# Fitting a minibinder to a CheY-like receiver

The surface in question belongs to a bacterial CheY-like receiver. It runs across two helices and the strand between them, forming a strip of hydrophobic side chains with charged ones along its edges. A 75-residue minibinder covers it, mainly with its first two helices.

Target: MALSVMIVDDSMIMAQKLKVMLSELGHQVVRISKDGEEAIRDYALVKPDLVTMDITMPGMDGIDTVRAILASFPDARFIMVTSHGQEAMVVRAIDAGALGYVLKPVAKDRLSAMVTRALQHSAQPASHGPRTADVSARSSESESASPGPDVIDS

Starting binder: PSPAILRMQRVLRRILIKAYKRGSRSLKKLLEIYDMLYDGEIEDVEEGRRRIREALAEEGAEEELEEAEEEEEQQ

All structures and binding effects here come from computation, not experiment. Each design mutates the parent, meaning the best binder so far, and is compared with it. Residues numbered up to 75 are the binder's, and all higher numbers are the target's.

## 1. L31F

Problem: Leu31, in binder helix 2, rests against the target's Glu87, Val90 and Val91, and its backbone hydrogen-bonds to Tyr101. What does phenylalanine do here?

Solution: Predicted affinity is about the same, so the parent stays. The binder shifts, and Phe31 lies against Glu87, Val90 and Tyr101 but leaves Val91. Gains and losses elsewhere may cancel out.

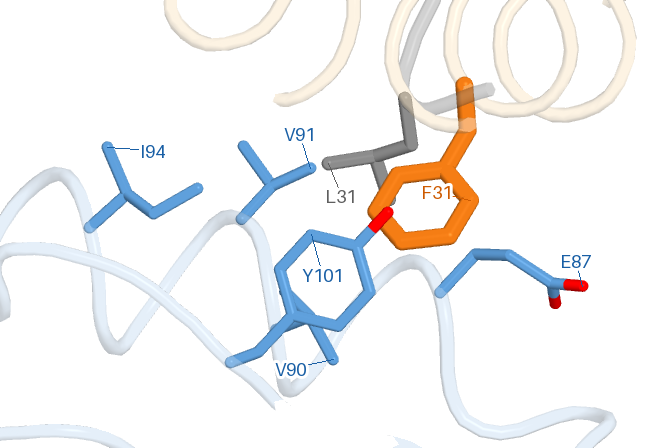
L31F beside the target's Glu87, Val90, Val91 and Tyr101, with the old side chain gray, the new one orange and target residues blue. The close-ups each come from a single predicted structure, whose polar contacts are dashed; the text follows the consensus of the predictions, so the two can differ.

## 2. L31I and A68E

Problem: What if Leu31 becomes isoleucine while Ala68, in helix 4 with no lasting target contact, becomes glutamate?

Solution: The pair is expected to hurt. No reliable placement emerges for the binder, and this design alone cannot separate the two mutations.

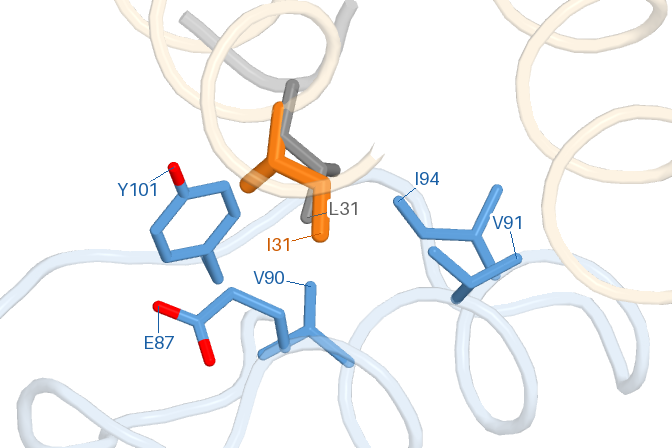
L31I with the target's Glu87, Val90, Val91 and Tyr101.

## 3. L31I

Problem: How does isoleucine fare on its own, in Leu31's place against Glu87, Val90 and Val91?

Solution: It is predicted to impair binding, again with an uncertain pose, so A68E is not needed to explain the previous result. Isoleucine branches closer to the backbone, which may be awkward in this parent.

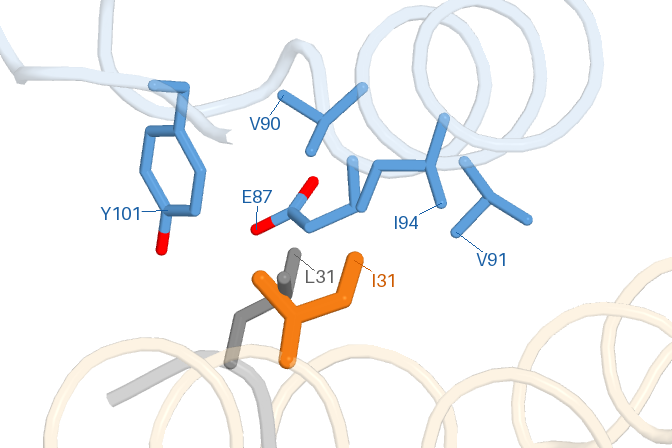
L31I near the target's Val90, Val91 and Ile94.

## 4. L16F

Problem: Leu16, in helix 1, touches the target's Val91. How does an aromatic ring compare?

Solution: The modelled interaction gets weaker. With no dependable pose to inspect, crowding by the ring is only a guess.

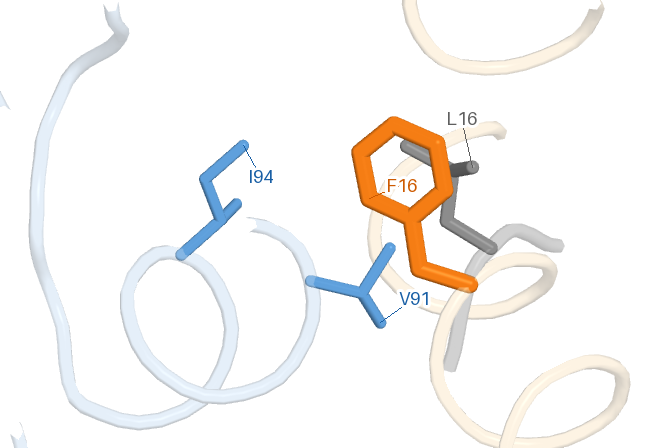
L16F with the target's Val91 and Ile94.

## 5. Y34K and Y38M

Problem: Two helix 2 tyrosines hydrogen-bond to the target's Leu99 backbone. Tyr34 also touches Ile94, while Tyr38 contacts Leu99, Gly100, Met114, Arg117 and His121. What happens with lysine and methionine in their places?

Solution: Predicted affinity is lower, and the pose is unresolved. Losing both rings and their hydroxyls probably costs packing and hydrogen bonds, though neither mutation can be singled out.

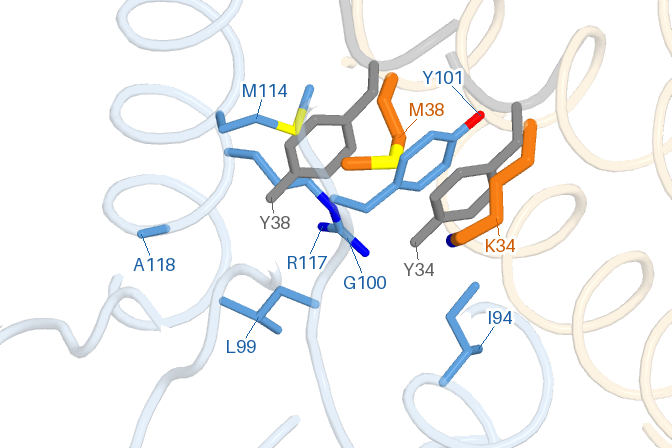
Y34K and Y38M among the target's Ile94, Leu99, Met114 and Arg117.

## 6. R13Q

Problem: Arg13, in helix 1, lies against the target's Ile94 and hydrogen-bonds to its backbone. What does neutral, polar glutamine do?

Solution: This design is predicted to bind more weakly and has no trustworthy pose. The lost charge may matter, since the target's Asp95 is nearby.

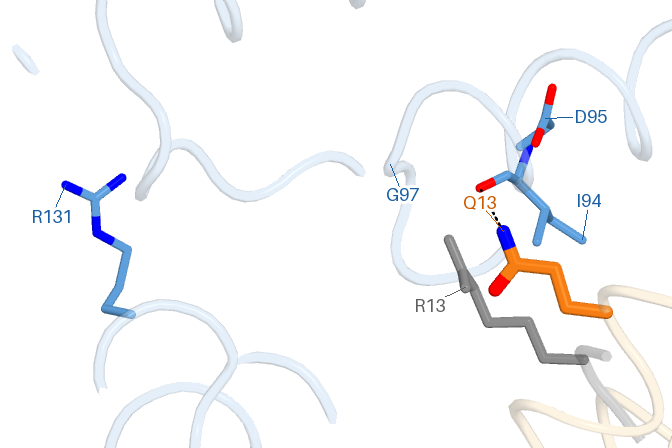
R13Q with the target's Ile94, Asp95 and Gly97.

## 7. R13L

Problem: Arg13's neighbor Ile94 is hydrophobic, so how does leucine fare?

Solution: The mutation is expected to hurt, and the binder's placement is again unclear. Hydrophobic contact alone seems insufficient here.

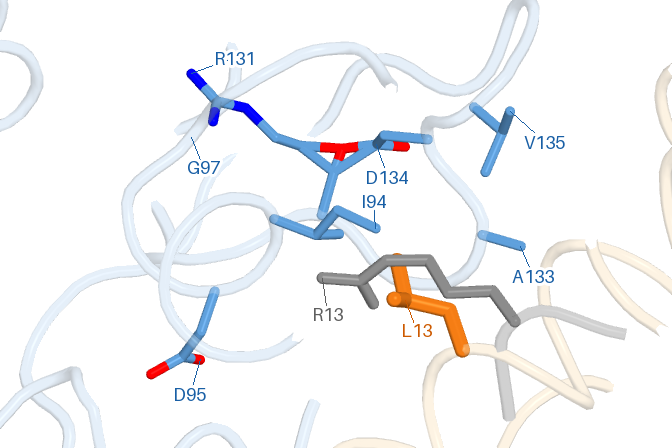
R13L near the target's Ile94, Asp95 and Gly97.

## 8. R13K

Problem: What about lysine, the other positively charged option, in Arg13's place against Ile94?

Solution: Predicted affinity is higher, and R13K joins the parent. Lys13 still touches Ile94, though without the hydrogen bond in this model. The substitutions together suggest that positive charge matters, but the contacts do not explain lysine's advantage over arginine.

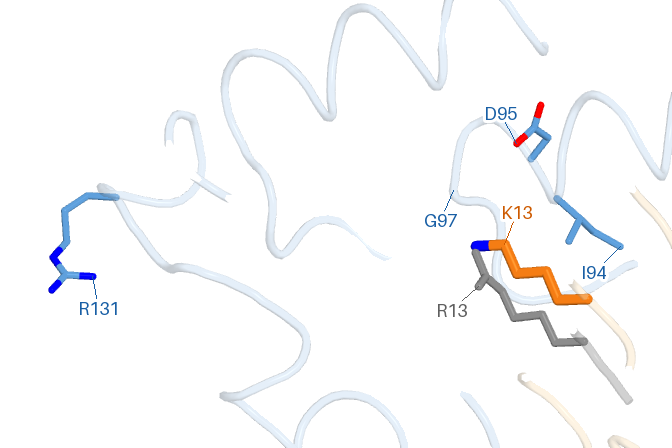
R13K beside the target's Ile94 and Asp95.

## 9. Y38D

Problem: In the new parent, Tyr38 leans on Met114 and Arg117, and hydrogen-bonds to Arg117 and the Leu99 backbone. What does aspartate do so near an arginine?

Solution: The modelled interaction gets much weaker, with no reliable pose. A short, charged side chain probably cannot fill the ring's space or reach Leu99.

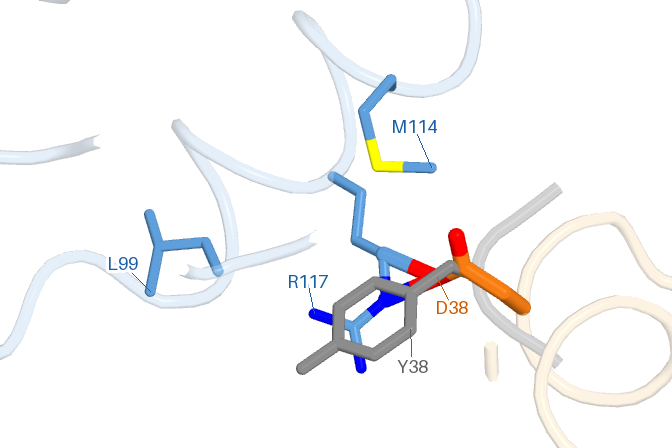
Y38D with the target's Leu99, Met114 and Arg117.

## 10. Q9N

Problem: Gln9, in helix 1, now only grazes the target's Arg117. Does shortening it to asparagine matter?

Solution: Predicted binding is essentially unchanged, and the parent stays. Asn9 makes no lasting contact, while Arg117 trades a hydrogen bond with Tyr38's backbone for a salt bridge with Asp35. Position 9 seems to contribute little.

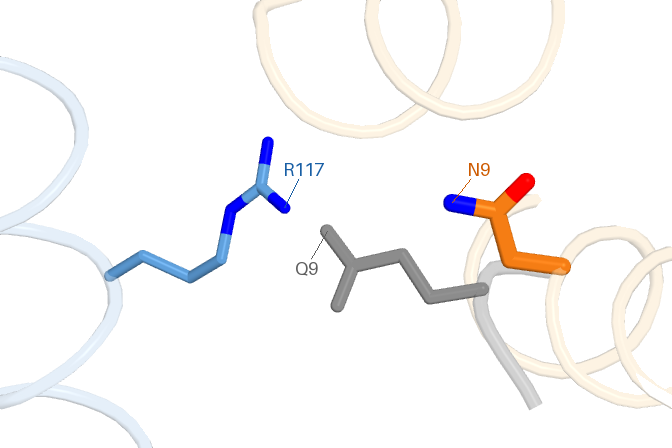
Q9N near the target's Arg117.

## 11. Y20E

Problem: Tyr20, in helix 1, covers the target's Ala88, Val91 and Arg92. How does glutamate compare?

Solution: It is predicted to improve binding, so Y20E is carried forward. Glu20 keeps the same neighbors, and the binder's Leu27 gains contact with Glu87. A slimmer, negative side chain plausibly suits Arg92, although this model shows no salt bridge between them.

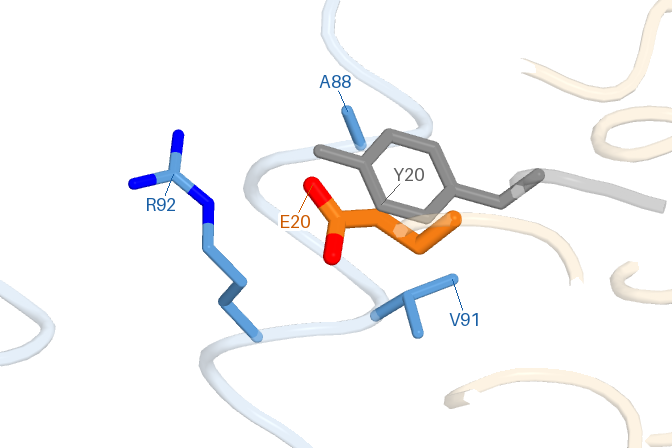
Y20E with the target's Ala88, Val91 and Arg92.

## 12. E20W

Problem: What if Glu20, against Ala88, Val91 and Arg92, becomes tryptophan?

Solution: Predicted affinity is far lower. Trp20 touches the same residues, while Tyr38 loses contact with His121. Like the tyrosine comparison, this suggests that charge serves better than aromatic bulk here.

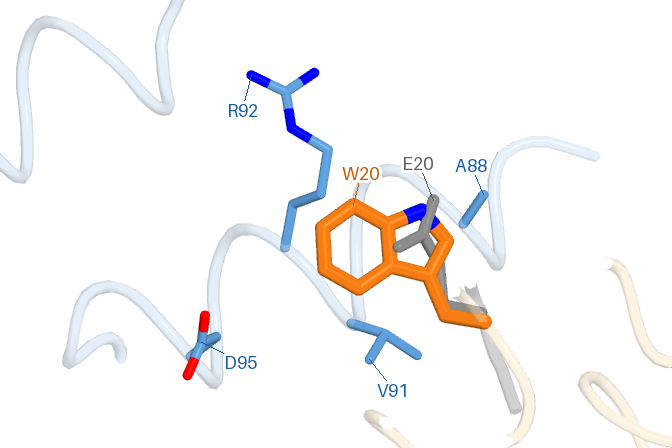
E20W beside the target's Ala88, Val91, Arg92 and Asp95.

## 13. L31I

Problem: With Lys13 and Glu20 in place, Leu31 touches Glu87, Val90, Val91 and Tyr101. What does isoleucine do in this setting?

Solution: The modelled interaction is about as strong as before, and Leu31 stays. Ile31 keeps those contacts, though the binder shifts and Tyr38 leaves His121. The earlier penalty apparently depends on the rest of the binder.

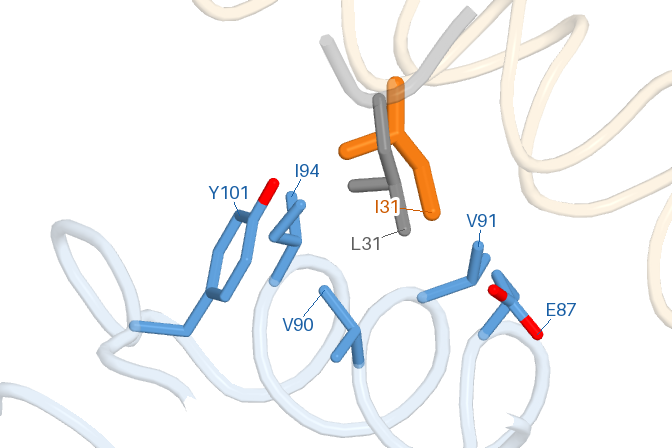
L31I among the target's Glu87, Val90, Val91 and Tyr101.

## 14. L16F

Problem: Leu16 still rests on Val91. How does phenylalanine fare in the current parent?

Solution: It is predicted to bind more weakly. Phe16 reaches Ile94 as well as Val91, but the binder moves and Tyr38 loses His121. The larger ring may disturb the overall fit.

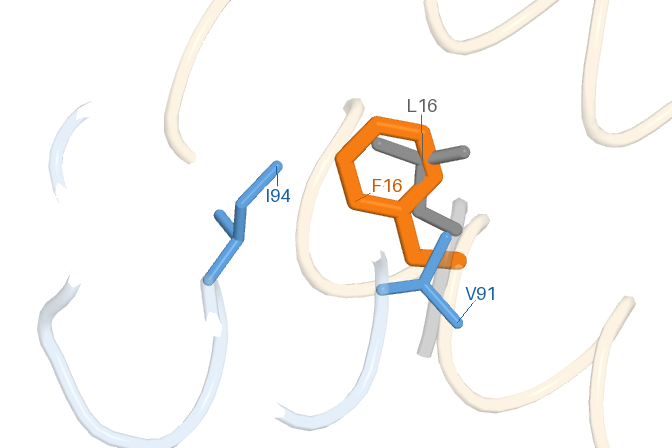
L16F against the target's Val91 and Ile94.

## 15. D35N and Q75R

Problem: Asp35, in helix 2, forms a salt bridge with the target's Arg110, while the terminal Gln75 has no lasting target contact. What do asparagine and arginine do in their places?

Solution: Predicted affinity is far higher, and both mutations enter the parent. In a shifted pose, Asn35 hydrogen-bonds to the Tyr101 backbone and touches Tyr101 and Met114. Tyr38 gains hydrogen bonds to the Met114 and Ala118 backbones, and Lys13 reaches Asp95. A neutral amide may suit this partly hydrophobic spot. Arg75 makes no steady contact, but neither mutation is tested alone, so the credit belongs to the pair.

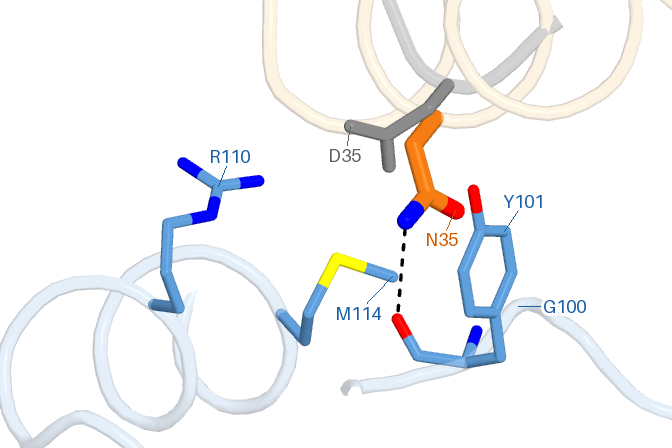
D35N with the target's Gly100, Tyr101, Arg110 and Met114.

## 16. P1Q

Problem: Pro1, at the binder's N-terminus, brushes the target's Arg117, Gln120 and His121. What does glutamine change?

Solution: The mutation is expected to hurt badly. Gln1 touches Arg117, but the binder shifts. Despite new hydrogen bonds from Leu31 and Tyr34, Lys13 loses Asp95, Tyr38 loses His121, and Asp39's backbone no longer bonds to Arg117. Proline's rigidity may help hold the pose.

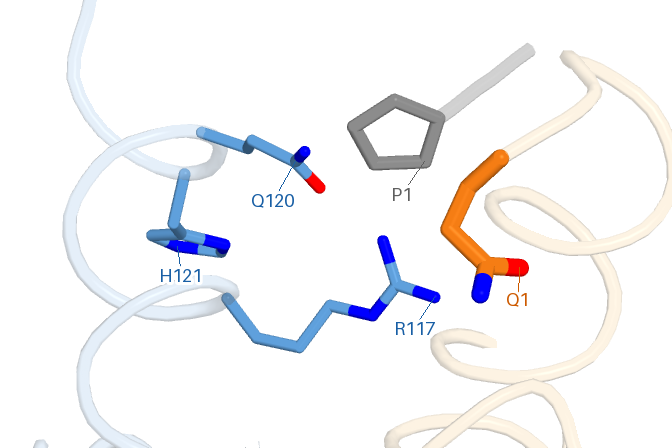
P1Q near the target's Arg117, Gln120 and His121.

## 17. L6K

Problem: Leu6, in helix 1, makes only glancing contact with the target's His121. How does lysine do?

Solution: It is predicted to impair binding. Lys6 has no steady target contact, and the pose shifts. The contacts offer little explanation.

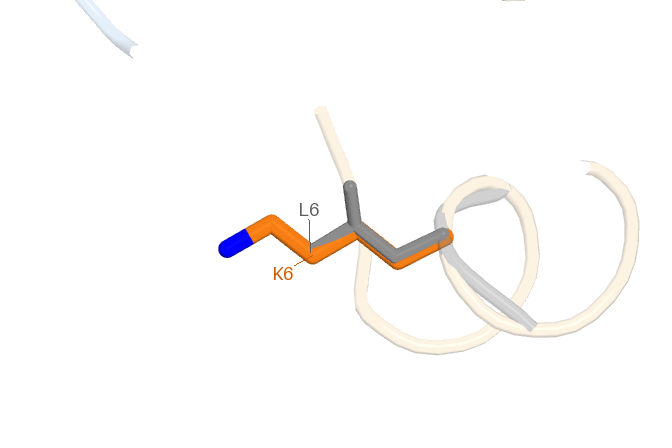
L6K with the old binder laid onto the new pose, and no target residue close enough to draw.

## 18. N35M and Y38Q

Problem: Asn35 touches Tyr101 and Met114 and bonds to the Tyr101 backbone. Tyr38 contacts Leu99, Met114, Arg117 and His121 and bonds to the Met114 and Ala118 backbones. What happens with methionine and glutamine, respectively?

Solution: This design is predicted to bind far more weakly. Met35 lies against Gly100, Tyr101 and Met114 without the hydrogen bond. Gln38 bonds to the Leu99 backbone and Arg117 but loses most of the ring's packing. Either mutation, or both, could be responsible.

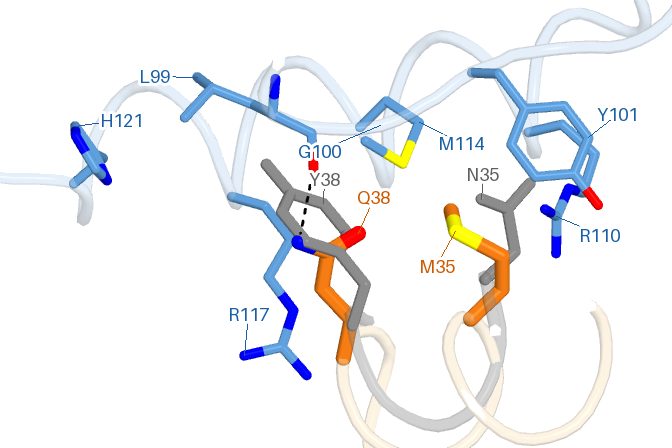
N35M and Y38Q among the target's Leu99, Tyr101, Met114, Arg117 and His121.

## 19. G40E

Problem: Gly40, in the loop after helix 2, just skims the target's Arg117. What does glutamate do there?

Solution: The modelled interaction gets weaker. Glu40 finds no lasting partner, and the binder shifts. Asp39 gains a salt bridge with Arg117, but Asn35 loses Met114 and the Tyr101 backbone, and Lys13 loses Asp95. The loop may need glycine's flexibility.

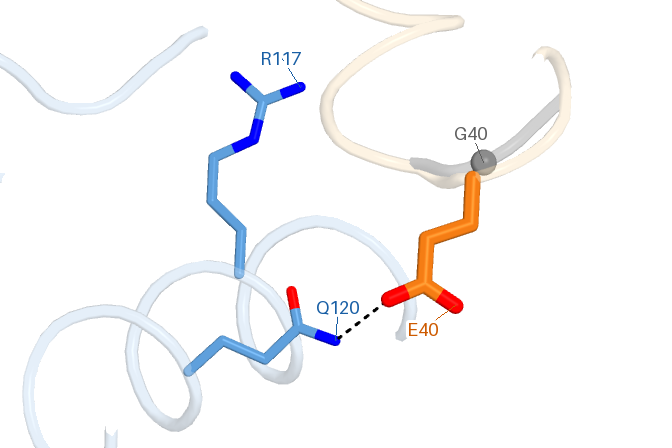
G40E near the target's Arg117 and Gln120.

## What this target wants

The best binder is design 15, carrying R13K, Y20E, D35N and Q75R. Its modelled interface is confident, and its predicted affinity is far higher than the starting binder's.

Final binder: PSPAILRMQRVLKRILIKAEKRGSRSLKKLLEIYNMLYDGEIEDVEEGRRRIREALAEEGAEEELEEAEEEEEQR

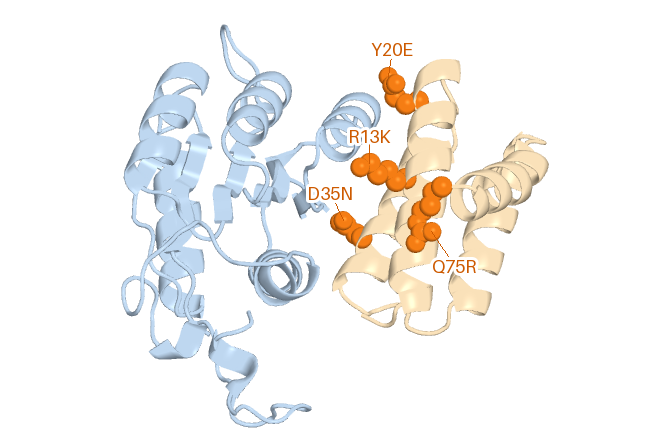
The final complex, with the target pale blue, the binder pale orange and side chains that differ from the start as orange spheres.

On helix 1, the predictions favor lysine at 13, against the target's Ile94 and Asp95, and leucine at 16, on Val91. They favor glutamate at 20, which forms a salt bridge with Arg92 in the final model.

On helix 2, they favor keeping a hydrophobic residue at 31, over Val90 and Val91, and tyrosine at 38, among Leu99, Met114, Arg117 and His121. Asparagine at 35, gained together with Arg75, bonds to the Tyr101 backbone. Tyr34 covers Ile94 and Asp39 pairs with Arg110, though neither is tested alone.

The predictions argue against aromatic bulk at 16 or 20, neutral side chains at 13 and aspartate at 38. They also favor leaving Pro1, Leu6 and Gly40 alone: each has only slight contact with the target, yet the replacements tried shift the binder and lower predicted affinity.